# Designing a nanobody against an archease

The target is a bacterial archease domain-containing protein: MKRYTEFEHTADIGVDIYGRTRAELFQNAGYALFNSMINVVAITPIVVRTVKINSEDSELLLMNWLRELLYLFSIHQEVYAEFTIDTLRADALEATIKGEPLDLEKHQFHTEIKAITYHQFSVTHKHGRWKARVIFDV

The starting nanobody, numbered sequentially like the target: QVQLQESGGGLVQPGGSLRLSCAASGSTFSDLIMGWYRQAPGKQRELVAAILPRGFTIYADSVKGRFTISRDNAKNTVYLQMNSLKPEDTAVYYCTAKDLGSLGLYWGQGTQVTVSS

Structure prediction before any mutation:
């Protein structure tokens, strides 16, 4: 089953992210972010980090999750391949992520992602399925 | 094939500064990940700094706050500004380049940096 699909959006990267549960949607969103930048299968998940997010607006929790992941990439120079949502409330989450230090001799870049945008951002739950639309600013 | 030519190495006193330059040719420079590695005698080579095509920078912990990588796409050149140099920074410094999507790095011939009284 596809975790996400890409759609064309000018120079930026648009993704539609899917989940059978809300937690799976968040896990697949993390995967979509990193797999858009590099080939996630090349990442050996030897570094473990815990992430805690509280959001004042529950509709922006997914956005804040993705922004935190991009921030962790930028400050730790680490790339992540595994994303596990440990607890998930309407406006908060705790997660475990696994990856490794960025290695330019090992990891192939597809693109650079500068930011997660509000443009066309949506999270919907219809007919027992979760879907999010997100545009990555490149 | 990408061709890389380093310059700017030399002998400098502790606390001093050097600026390394690397000119690249043979590919579209603005699409390259540019970087610097170093190797001291008897040690493994290590990443010092890299700069991705849109400007994301990567630094080794040992040089954060002292070294700055930058690029000038108009001149097809990457720079490493090295401030507050320490004897531990003594090494051969290699310019590197990588096409997006490739697995390997292109390497320059290296330039010696020696930090000594």

Every structure and outcome here is a computed prediction, with nothing measured in a laboratory.

## CDR2 and its neighbours

What does Phe56Tyr do to the binder, whose Phe56 rests against target Phe73, Ser74 and Glu112? The candidate ranks about the same, so the starting design remains the current lead. Tyrosine adds a hydrogen bond to the target's Phe73 backbone but loses Ser74, perhaps an even trade.

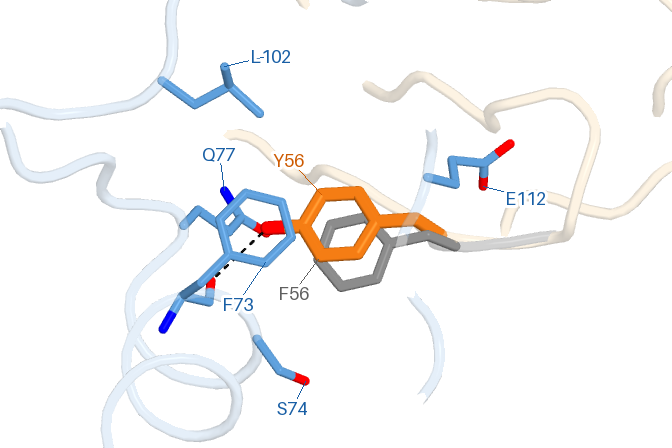
Phe56Tyr, with the old side chain gray, the new one orange, and target residues including Phe73 and Ser74 blue. Here and below, any dashes link polar atoms that lie close in one sampled model; the text goes by what most predictions agree on, which may be fewer bonds.

What if Phe56Tyr comes with Leu52Phe and Ile58Pro, where Leu52 touches target Phe109 and Glu112, and Ile58 meets Gln77, Leu102 and Leu104? This candidate is predicted to bind more tightly and becomes the current lead. Pro58 gives up target Leu104, while Phe52 reaches both leucines. Fuller hydrophobic coverage may help, though this comparison isolates no edit.

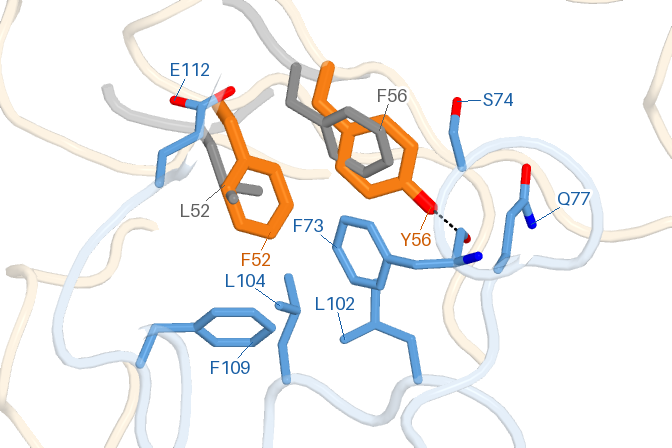
Phe56Tyr and Leu52Phe beside target Phe73, Leu102, Leu104 and Phe109.

How does Phe52Glu fare in that patch alongside Tyr59Val and Lys98Arg, whose old residues hydrogen-bond to target Gln77 and Leu104, respectively? It ranks far worse, and no reliable complex emerges. Burying a charge among hydrophobic groups is a plausible cause, but the other edits may contribute.

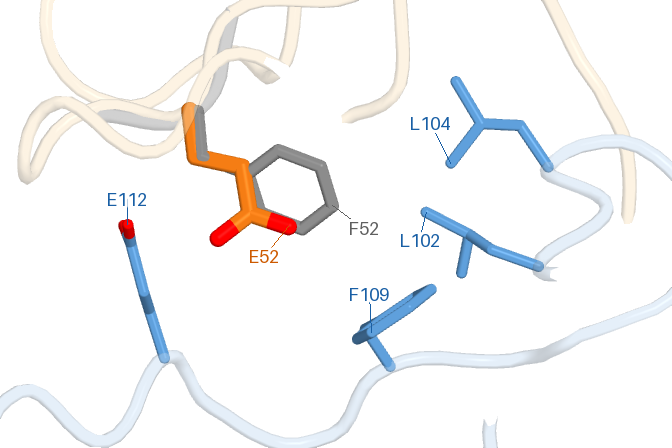
Phe52Glu, laid onto the earlier pose, with target Leu102, Leu104 and Phe109.

What about Tyr56Phe, beside target Phe73, with Leu103Asn, against target Gln108? The ranking hardly moves, and neither edit is kept. Binder Asn103 bonds to the target's Phe109 backbone while binder Gly101 loses its bonds there and to Gln108, possibly cancelling the gain. Either ring seems acceptable at 56.

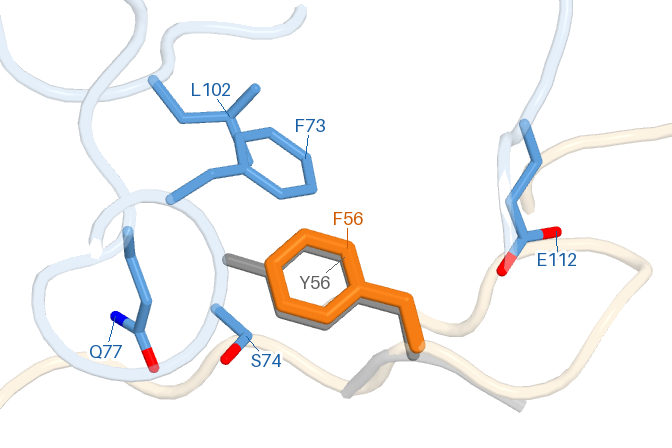
Tyr56Phe beside target Phe73, Ser74 and Gln77.

What follows from Arg54Tyr, Tyr56His and Tyr59Asp, given that Arg54 lies against target Glu112 and Lys114, Tyr56 against Phe73 and Ser74, and Tyr59's backbone bonds to Gln77? Predicted binding is weaker. Tyr54 preserves the old contacts, but His56 and Asp59 make no lasting ones, which may explain the decline.

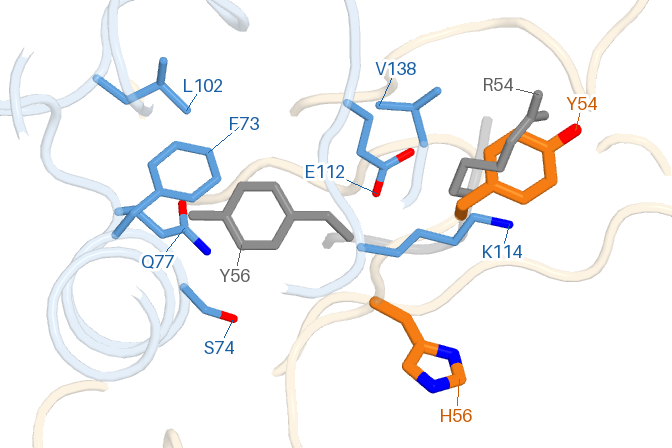
Tyr56His and Arg54Tyr near target Phe73, Glu112 and Lys114.

How do Phe52Ile, on the target's leucines and Phe109, and Arg54Gln, by its Glu112 and Lys114, work together? The candidate ranks far worse and cannot be placed with confidence. Isoleucine may be too short to replace the ring, although its effect cannot be separated from glutamine's.

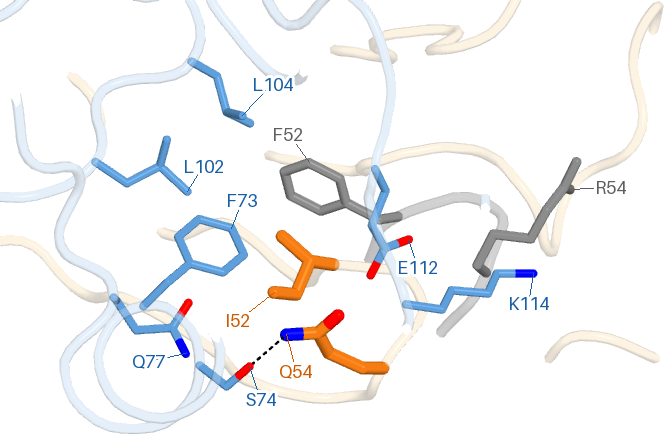
Phe52Ile and Arg54Gln near target Leu104, Glu112 and Lys114.

And Tyr56Asn with Pro58Gly, replacing residues that cover target Phe73, Ser74, Gln77 and Leu102? This pair is predicted to bind far more weakly. Asn56 retains only its backbone bond to target Glu112, and Gly58 merely grazes the surface. Lost packing and a looser loop are likely costs.

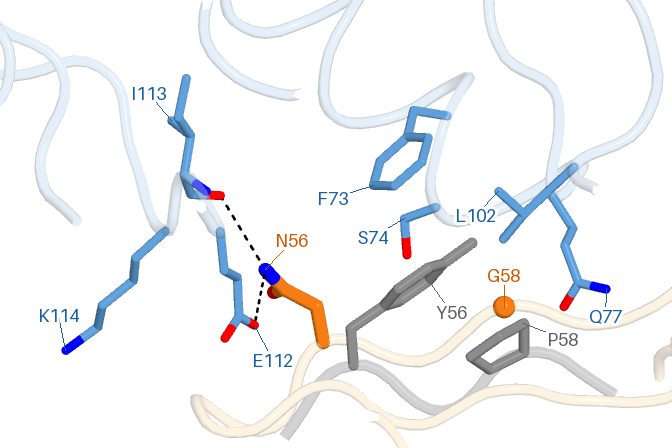
Tyr56Asn and Pro58Gly beside target Phe73, Gln77 and Leu102.

## CDR1, CDR3 and the facing target loop

What happens with Gly35Ile, at a position without steady contact, and Lys98Gln, where lysine bonds to the target's Leu104 backbone? The candidate ranks better and becomes the current lead. Ile35 meets target Leu104, while Gln98 lies against Gln108 and bonds to the backbones of Leu104, His107 and Phe109. An amide both donates and accepts hydrogen bonds, which probably suits exposed backbone, but either edit could supply the gain.

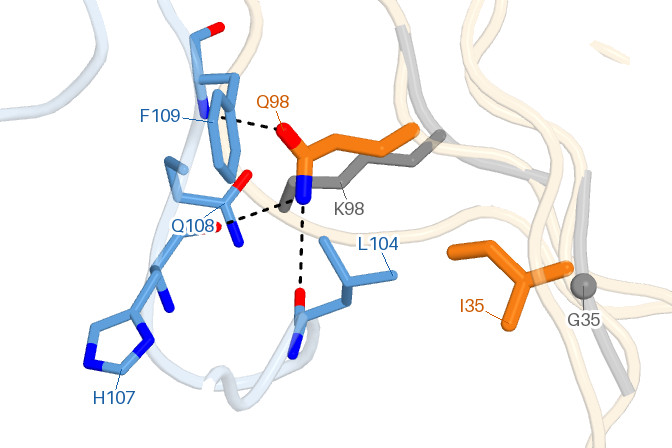
Lys98Gln and Gly35Ile with target Leu104, His107, Gln108 and Phe109.

Does Leu100Phe matter, where leucine touches target Phe109 and His110? Predicted binding is essentially unchanged, so leucine stays. The ring also reaches target Thr111 and Glu112, showing that extra contact need not improve a design.

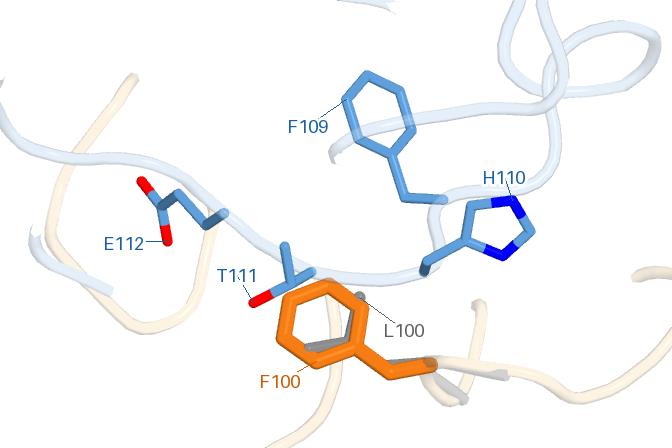
Leu100Phe beside target Phe109, His110, Thr111 and Glu112.

What of Asp99Arg, where aspartate has no steady target partner? Tighter binding is predicted, and the edit joins the current lead. Arg99 only brushes target Phe109, and binder Leu100 gains Thr111. These small changes do not clearly explain the result.

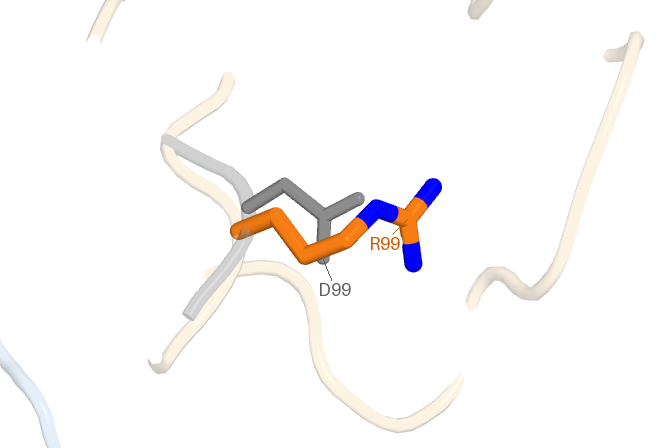
Asp99Arg, with no target residue close enough to draw.

## Around target Leu104, Phe109 and Glu112

What does Phe52Leu do alone, with the ring now touching target Leu104, Phe109 and Glu112? It ranks far worse. Leucine keeps Phe109 and Glu112 but misses Leu104, and binder Gln98 loses target His107 and Gln108. The ring matters in this design, probably because it spans the patch and steadies the target loop.

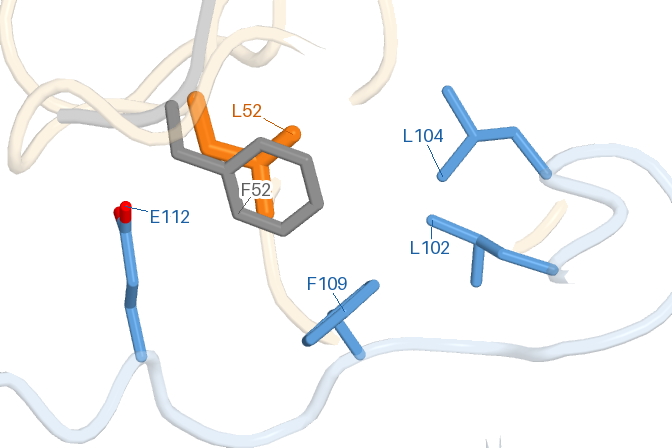
Phe52Leu beside target Leu104, Phe109 and Glu112.

How does Gln98Asn compare, given glutamine's bonds along that loop's backbone? The candidate is predicted to bind more weakly. Asn98 loses those bonds and just skims target Phe109, suggesting that the same amide, on a chain one carbon shorter, cannot reach.

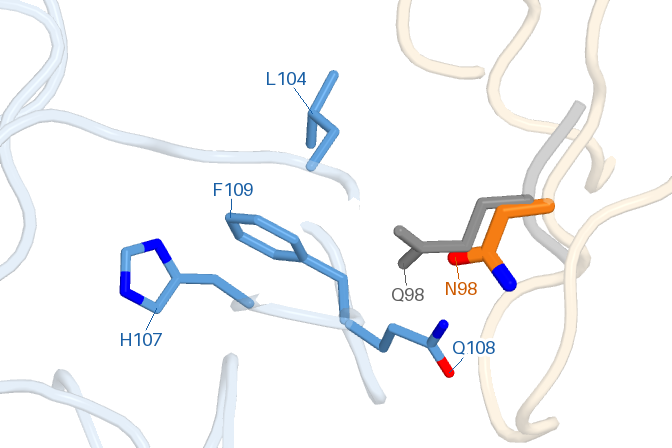
Gln98Asn with target Leu104, His107 and Phe109.

What comes of Gly55Pro, where glycine lightly touches target Glu112? The ranking worsens. Pro55 makes no steady contact, and binder Tyr56 loses its backbone bond to Glu112. Proline may forbid a turn that glycine allows.

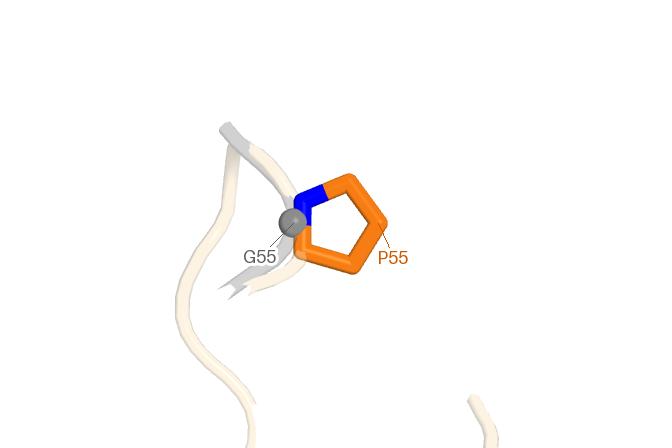
Gly55Pro, with no target residue near enough to show.

Where do Ala50Pro and Leu103Met leave the binder, whose alanine grazes target Leu104 and whose leucine meets Gln108? Weaker binding is predicted. Met103 keeps its partner and Pro50 settles against target Leu104, but binder Phe52 loses that leucine. Proline may shift the packing, though neither edit is tested alone.

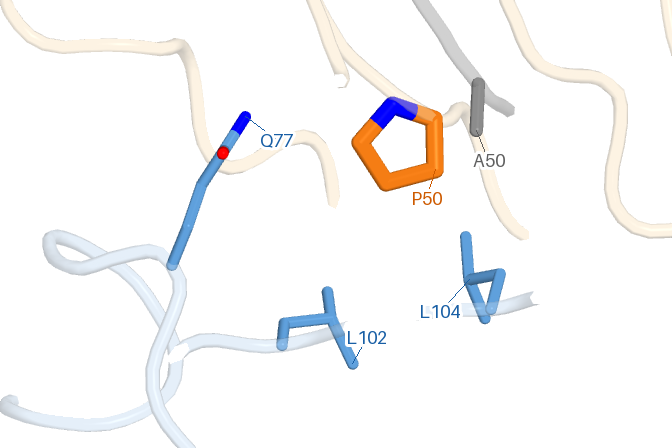
Ala50Pro near target Gln77, Leu102 and Leu104.

What results from Tyr56Asn with Leu100Arg, where tyrosine bonds to target Phe73 and Ser74, and leucine lies along Phe109, His110 and Thr111? The candidate ranks far worse, with no dependable binding arrangement. Losing the ring may be costly, as in the earlier Asn56 candidate, but arginine could also be responsible.

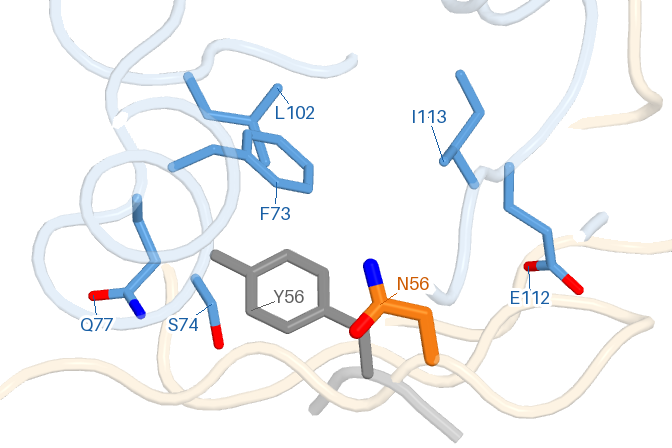
Tyr56Asn beside target Phe73, Ser74 and Glu112.

And Phe52Gln alone, at the ring's seat on target Leu104, Phe109 and Glu112? It is predicted to bind far more weakly, and its placement is uncertain. A polar amide presumably cannot replace a broad hydrophobic face.

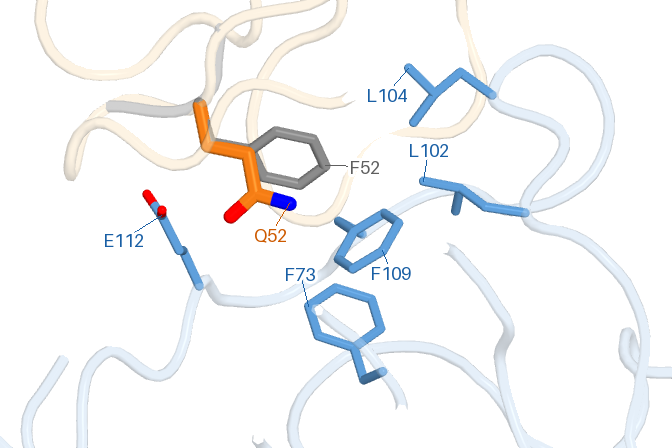
Phe52Gln, laid onto the earlier pose, with target Leu104, Phe109 and Glu112.

## The whole interface

The best design carries Gly35Ile, Leu52Phe, Phe56Tyr, Ile58Pro, Lys98Gln and Asp99Arg. It ranks far better than the start and has a confidently predicted interface.

Its sequence is: QVQLQESGGGLVQPGGSLRLSCAASGSTFSDLIMIWYRQAPGKQRELVAAIFPRGYTPYADSVKGRFTISRDNAKNTVYLQMNSLKPEDTAVYYCTAQRLGSLGLYWGQGTQVTVSS

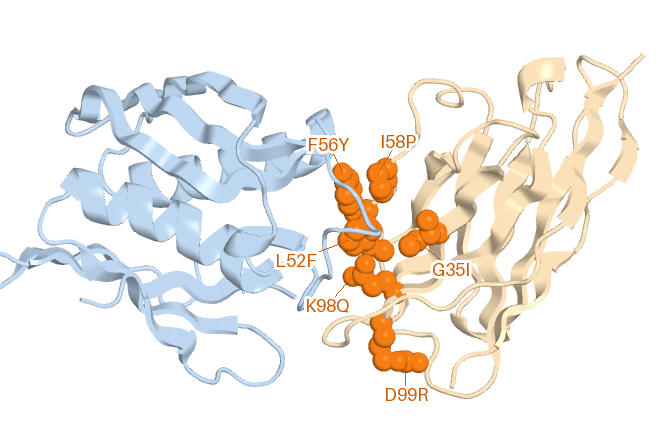
The final complex, with the target pale blue, the binder pale orange and the changed side chains as orange spheres.

The predictions favor a binder that covers the target's hydrophobic Leu104 and Phe109 while hydrogen-bonding to the backbone of the same loop. The clearest preferences are phenylalanine at binder position 52 and glutamine's reach at 98. Position 56 suits tyrosine or phenylalanine against target Phe73 and Ser74, with glycine at 55 beside it. Arginine is favored over aspartate at 99 for unclear reasons, and 100 accepts leucine or phenylalanine.

Binder Ile35 and Pro58 fit, though neither is tested alone. The modelled interface also includes salt bridges from binder Arg45 to target Glu105 and from binder Arg54 to target Asp137.

The predictions disfavor aliphatic or polar replacements at 52, a shorter amide at 98 and proline at 55. On the weaker evidence of combined edits, they also discourage asparagine or histidine at 56 and proline at 50.